# Variants of a minibinder designed against excisionase

Target, excisionase: MATLKTEHDFDLTRNWYRKSVFLDELWHGMTVATLNSYIRQMKDSPYAFGIKGTHGNVFIHSEVFVAWFDYKIANQYVAKMA

Starting minibinder, 89 residues: ERRRERFLARIGRAARRARTPAEIDALAARVFAEAPRYYSDFDRFLVVLRGYLYFSPENKAALSEGGPDIVAKFARLLAALDELKEAAQ

The site combined a largely hydrophobic surface, including target L26, W27, M30, Y38, V66 and F69, with the acidic target residues E25 and D70. The starting binder engaged it mainly through helix 3. Changes in binding, like the structures, came from computation and were never measured. Each mutant was compared with its parent, the best design up to that point.

## 1. Positions 48 and 51

The first mutant carried V to L at position 48 and G to L at position 51, both in binder helix 3. V48 had rested on target L26, while G51 grazed target L26, W27 and H28. Predicted binding was reduced, and the starting design remained the parent. No reliable complex was obtained, but leucine may have crowded a space that accommodated glycine.

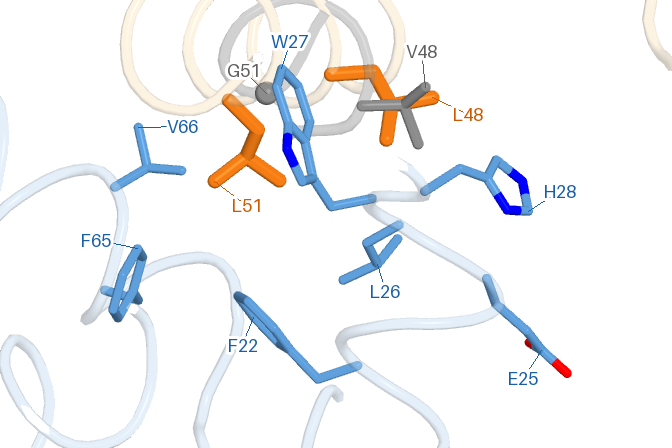
G to L at position 51 and V to L at position 48 near target L26, W27 and H28, with old side chains gray, new ones orange and target residues blue. Throughout, dashed lines are the polar contacts of just the one model drawn; the text counts only contacts that most of the models share.

## 2. Positions 48 and 72

V to M at position 48 was paired with A to R at position 72. Binder V48 had contacted target L26, whereas A72, in helix 5, had no consistent partner. The mutant outperformed the starting design in silico and became the parent. Methionine kept the contact with target L26, and arginine reached target M81. The longer arginine may have extended the interface, although neither mutation was tested alone.

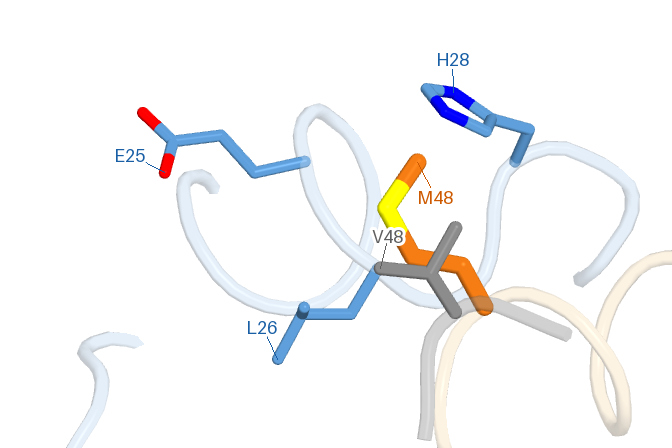
V to M at position 48, beside target E25, L26 and H28.

## 3. Positions 44 and 50

Helix 3 received R to K at position 44 and R to M at position 50. Binder R44 had formed a salt bridge with target E25 and lain against L26; binder R50 had paired with target D70 and covered W27 and V66. This mutant was expected to be a much weaker binder and was dropped. Its placement was uncertain. Lysine retains the charge but may not reproduce arginine's reach and hydrogen bonding, and the methionine's share of the loss was unknown.

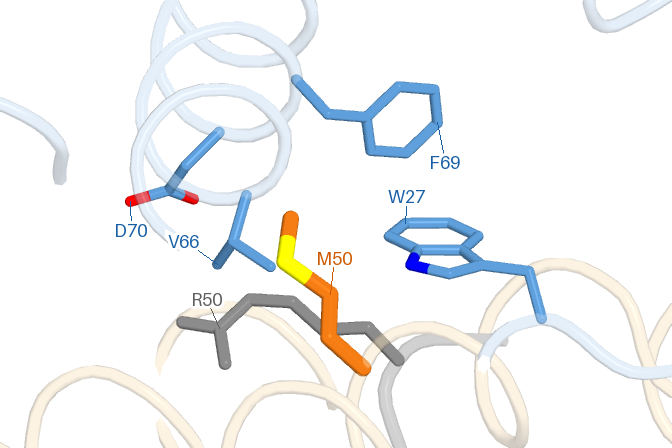
R to M at position 50, with target W27, V66, F69 and D70.

## 4. Positions 48 and 54

The mutations were M to I at position 48 and Y to F at position 54, where the old side chains had contacted target L26 and F69, respectively. Predicted binding was greatly improved, and both were carried forward.

Binder F54 met target I73 as well as F69, and binder F55 gained target T34, while I48 only brushed target E25 and L26. Binder D43 no longer sat near the like-charged target E63, though binder V71 and R72 lost their packing against target Y77 and M81. Removing the tyrosine hydroxyl plausibly suited this nonpolar patch, but the isoleucine may also have contributed.

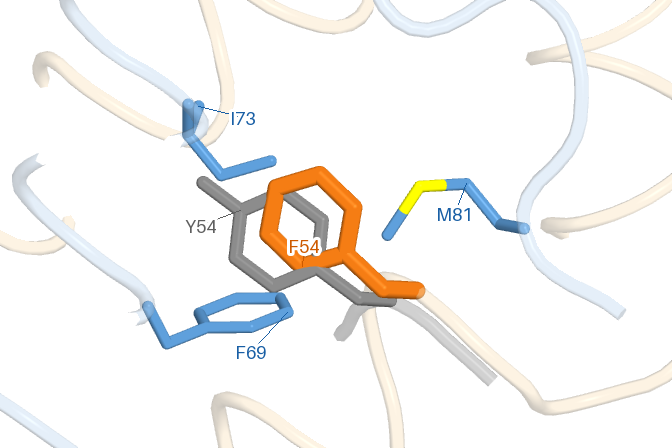
Y to F at position 54, near target F69, I73 and M81.

## 5. Positions 63 and 71

L to P at position 63, in helix 4, accompanied V to P at position 71, in helix 5. Binder L63 had made no lasting contact, and V71 had skimmed target I73. The mutant underperformed in silico and was set aside. Binder P71 lay against target Y77, while P63 found no partner. Proline lacks the backbone amide hydrogen used in helical bonding, so local strain may have outweighed the added contact.

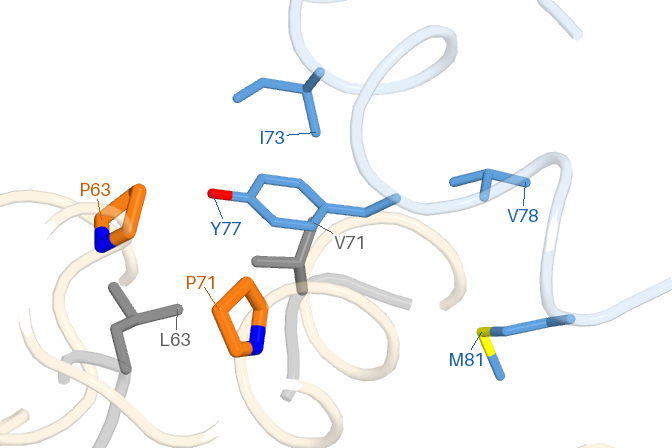
V to P at position 71 and L to P at position 63, with target I73, Y77, V78 and M81.

## 6. Positions 44 and 54

This mutant combined R to Y at position 44 with F to M at position 54. Binder R44 had held target E25 by a salt bridge and a hydrogen bond to its backbone, and also contacted L26. Binder F54 had covered target F69 and I73. Predicted binding fell sharply, so the parent was kept. No dependable pose emerged; loss of the positive charge, the ring at position 54, or both could have been responsible.

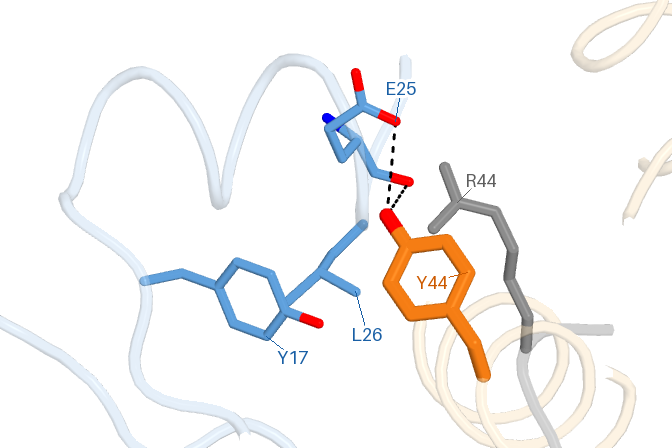
R to Y at position 44, beside target Y17, E25 and L26.

## 7. Positions 67 and 68

G to M at position 67 and P to M at position 68 altered the entry to helix 5. Binder G67, in the loop, had no regular target contact, and P68 lightly touched target Y77. A far weaker binder was predicted, and neither mutation was retained. The mutant could not be placed with confidence. Glycine and proline often shape turns and helix starts, so the cost may have lain in the binder's own fold.

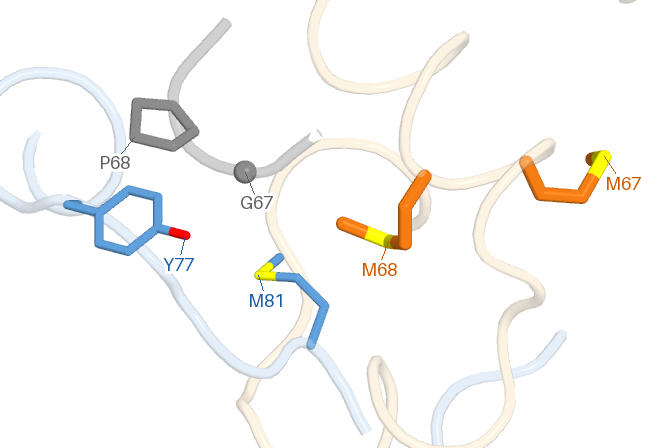
P to M at position 68 and G to M at position 67, laid onto the parent's pose near target Y77 and M81.

## 8. Positions 51 and 71

Charges were introduced by G to E at position 51 and V to K at position 71. The glycine had just reached target W27 and H28, and the valine target I73. In silico, the mutant underperformed by a wide margin and was discarded. Its binding mode was unresolved. As in mutant 1, a side chain at position 51 may have obstructed the approach of helix 3, here with the possible added cost of burying a charge.

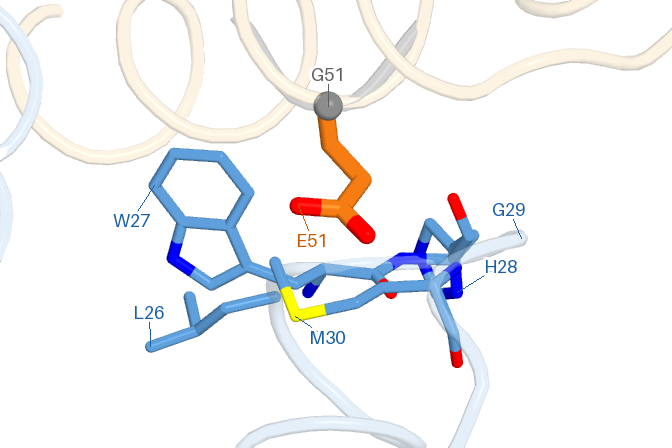
G to E at position 51, overlaid on the parent's pose beside target L26 through M30.

## 9. Positions 54 and 71

F to Y at position 54 restored the starting residue, alongside V to P at position 71. Binder F54 had rested on target F69 and I73, with V71 grazing the latter. Predicted binding was greatly reduced, and the parent stood. Tyrosine kept target F69 but lost I73, and proline only brushed target Y77. Mutant 5 had the same proline with a smaller predicted loss, suggesting that the hydroxyl was unfavorable here.

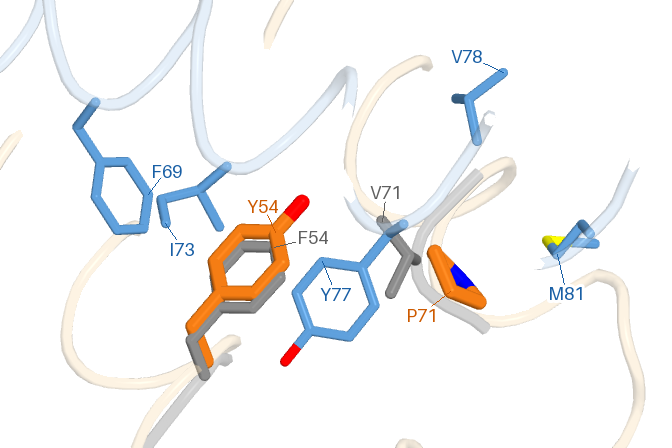
F to Y at position 54 and V to P at position 71, with target F69, I73 and Y77.

## 10. Positions 48 and 55

I to A at position 48 was combined with F to Y at position 55. Binder I48 had made glancing contact with target E25 and L26, while F55 nestled among target W27, G29, M30, T34 and Y38. The result was expected to bind much more weakly and was not kept. No convincing complex was modelled. A hydroxyl may have fitted poorly in the space around binder F55, although alanine also removed nonpolar surface.

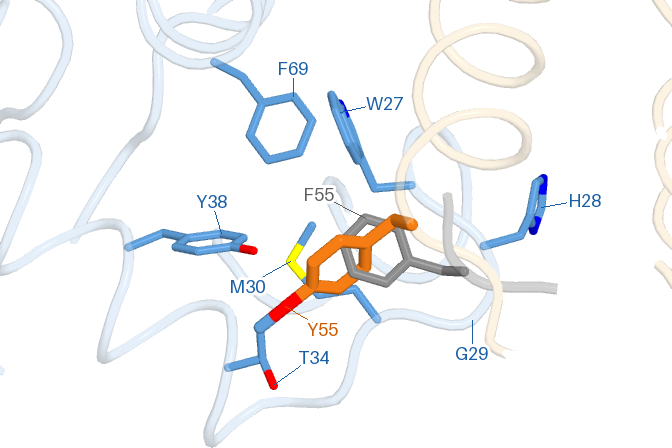
F to Y at position 55, among target W27, G29, M30, T34 and Y38.

## 11. Positions 54 and 68

Here F to V at position 54 came with P to N at position 68. The phenylalanine had spanned target F69 and I73, and the proline had skimmed target Y77. The mutant fell far short of the parent in silico and was rejected. Its contacts could not be assigned, but valine, which is short and less suited to helices, was probably a poor substitute for the ring.

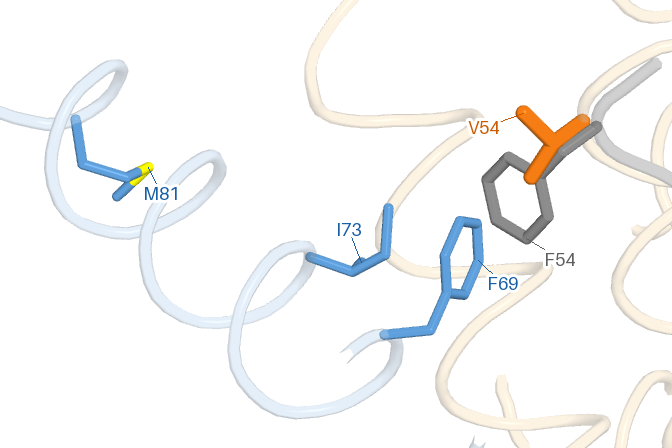
F to V at position 54, near target F69, I73 and M81.

## 12. Positions 63 and 68

The mutations were L to I at position 63 and P to E at position 68. Binder L63 had lacked a stable partner, and P68 had made slight contact with target Y77. Predicted binding was essentially unchanged, and the parent was retained. Binder E68 and V71 both settled against target Y77, while binder F54 lost target I73. These shifts may have offset one another.

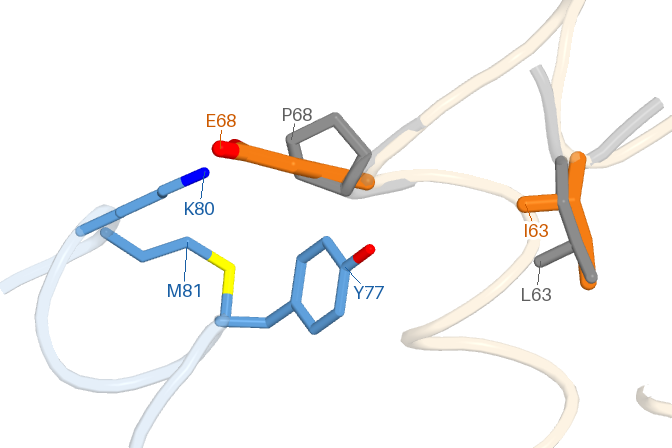
P to E at position 68 and L to I at position 63, with target Y77, K80 and M81.

## 13. Positions 63 and 75

L to K at position 63 and A to R at position 75 added positive charge to helices 4 and 5. The leucine had no persistent target contact, and the alanine had grazed target I73. This mutant was expected to be a weaker binder and was dropped. Binder R75 pressed against target I73 and A74, while K63 remained unengaged. Charge beside that nonpolar surface, or the loss of leucine from the binder's fold, may have been costly.

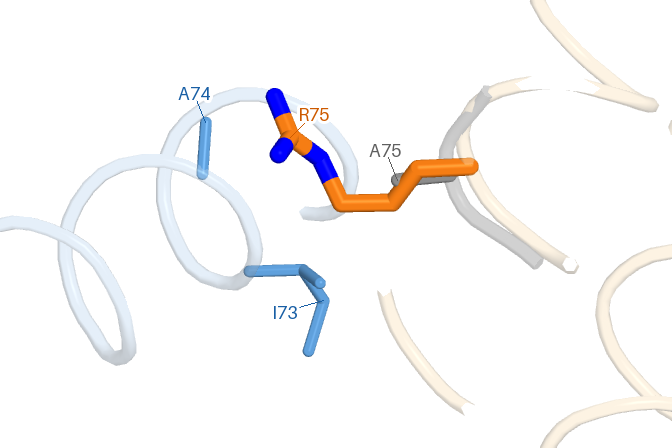
A to R at position 75, beside target I73 and A74.

## 14. Positions 50 and 51

Neighboring residues changed through R to D at position 50 and G to Q at position 51. The arginine had contacted target W27 and V66 and paired with D70; the glycine had brushed target W27 and H28. Predicted binding dropped steeply, leaving the parent in place. No trustworthy pose was found. Aspartate could have repelled target D70, and glutamine could have lacked room.

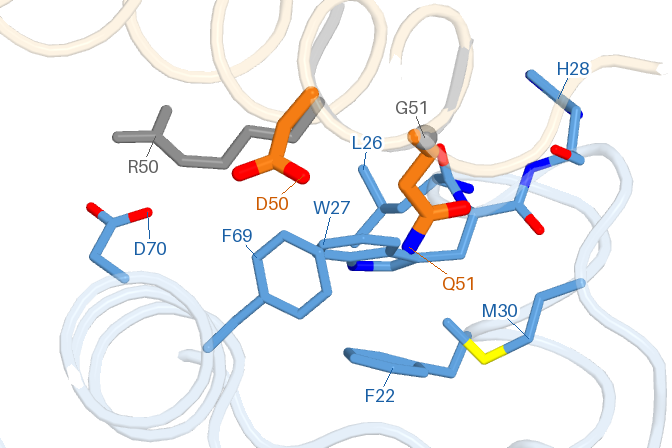
R to D at position 50 and G to Q at position 51, superimposed on the parent's pose near target W27, H28 and D70.

## 15. Positions 1 and 63

E to S at position 1, the binder's amino terminus, was paired with L to I at position 63. Neither old residue had consistently touched the target. Predicted binding was improved, and this mutant became the parent. The new residues made no lasting target contact either, so the contacts did not explain the gain. The same isoleucine had appeared in mutant 12 with no net benefit, leaving its contribution uncertain.

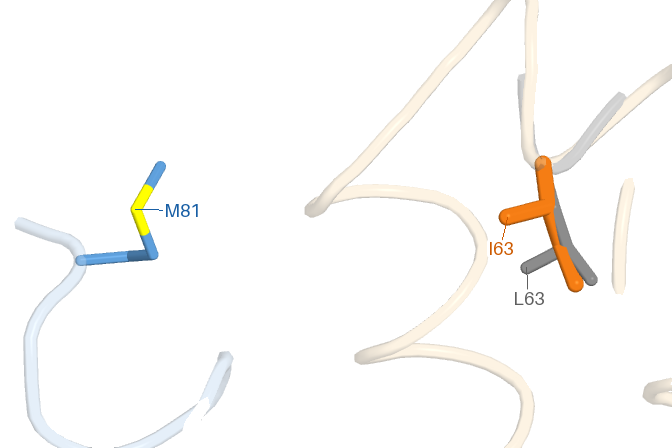
L to I at position 63, shown with target M81.

## 16. Positions 44 and 72

This mutant carried R to S at position 44 and R to A at position 72. Binder R44 had gripped target E25 and leaned on L26, whereas R72 only skimmed target Y77, V78 and M81. It strongly underperformed in silico and was not carried forward. Alanine contacted target Y77, but serine had no steady partner. Losing the interactions with target E25 and L26 was the likelier cause.

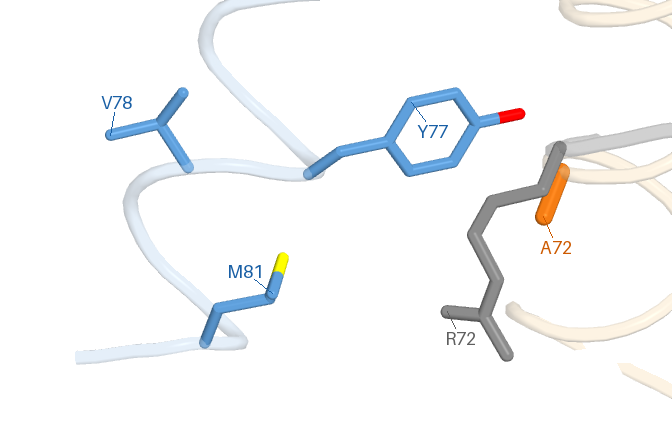
R to A at position 72, near target Y77, V78 and M81.

## 17. Positions 44 and 54

R to N at position 44 accompanied F to I at position 54. The arginine had engaged target E25 and L26, and the phenylalanine target F69 and I73. Much weaker binding was predicted, and the parent was kept. The complex was too uncertain to interpret, but asparagine cannot form a salt bridge, and isoleucine may have covered less of the nonpolar patch.

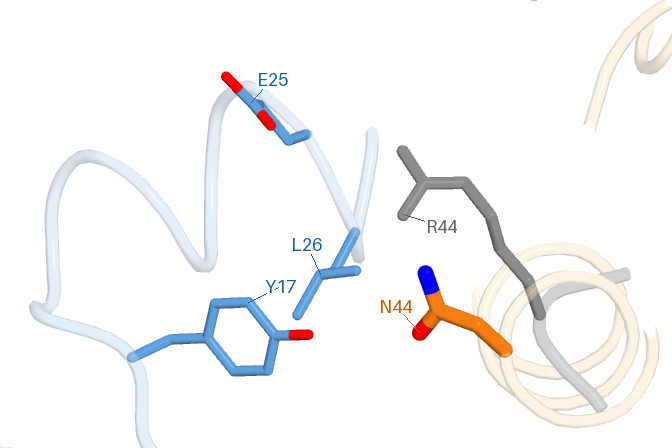
R to N at position 44, beside target Y17, E25 and L26.

## 18. Positions 50 and 83

R to P at position 50 was combined with E to R at position 83, in helix 5. Binder R50 had lain on target W27 and V66 and formed a salt bridge with D70; binder E83 had no regular partner. The mutant roughly matched the parent in silico and did not replace it.

Proline kept both packing contacts without the salt bridge, and binder R83 remained unengaged. Binder V47 exchanged its packing against target W27 for a backbone hydrogen bond to that residue and gained target S62 and E63. The salt bridge therefore seemed dispensable, or was compensated by these shifts.

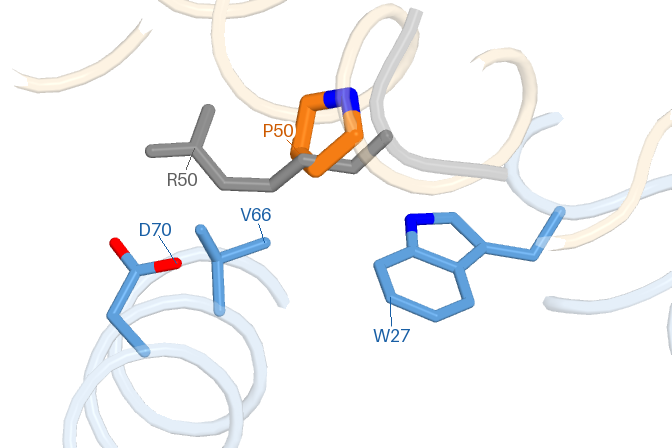
R to P at position 50, with target W27, V66 and D70.

## 19. Positions 68 and 83

Helix 5 received P to F at position 68 and E to I at position 83. In this parent, the proline rested on target Y77, and the glutamate had no stable target contact. Predicted binding was reduced, and both mutations were discarded. Binder F68 reached target Y77 and K80, while I83 found no partner. The contacts did not account for the loss, which may have reflected changes within helix 5.

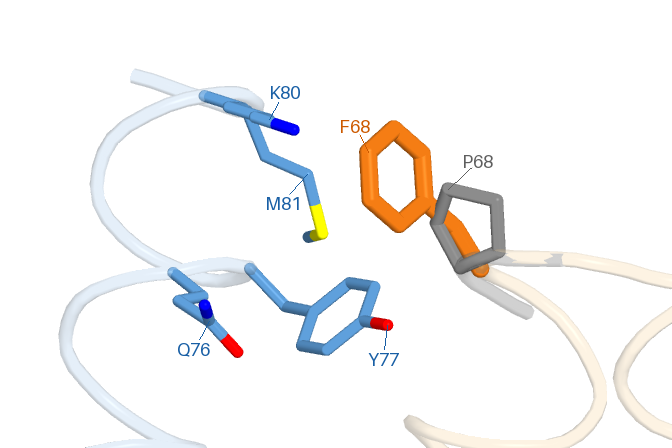
P to F at position 68, near target Q76, Y77, K80 and M81.

## The resulting design and the target's preferences

Mutant 15 was the best design overall: SRRRERFLARIGRAARRARTPAEIDALAARVFAEAPRYYSDFDRFLVILRGYLFFSPENKAAISEGGPDIVRKFARLLAALDELKEAAQ

It was expected to be a much stronger binder than the starting design, and its interface was modelled with confidence. It carried E to S at position 1, V to I at position 48, Y to F at position 54, L to I at position 63 and A to R at position 72.

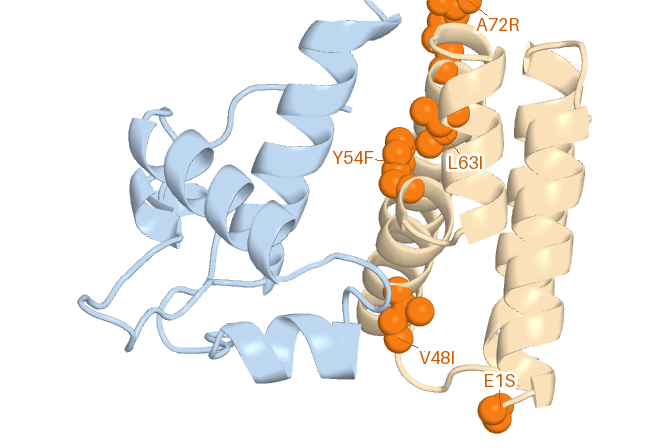
The whole final complex, with the target pale blue, the binder pale orange and side chains that differ from the start as orange spheres.

Because mutations came in pairs, preferences at single positions remained inferences. The predictions favored an interface carried by binder helix 3, with arginine at position 44 to hold target E25, phenylalanine at 54 against target F69 and I73, and phenylalanine at 55 among target W27, M30, T34 and Y38. Binder V47, never varied, added nonpolar contact with target L26, W27 and V66. Position 50 covered target W27 and V66 as either arginine or proline, and binder P68 and V71 formed a secondary contact with target Y77.

The predictions disfavored mutants that replaced binder R44, put tyrosine at position 54 or 55, removed the ring at 54, or exchanged the glycine at 51 for a bulky residue. Aspartate at 50, methionines at 67 and 68, and proline at 71 also appeared only in mutants with reduced predicted binding. Extra contacts from helix 5 did not reliably help, and the best-ranked design combined a closely fitting aromatic center with an arginine anchored on target E25.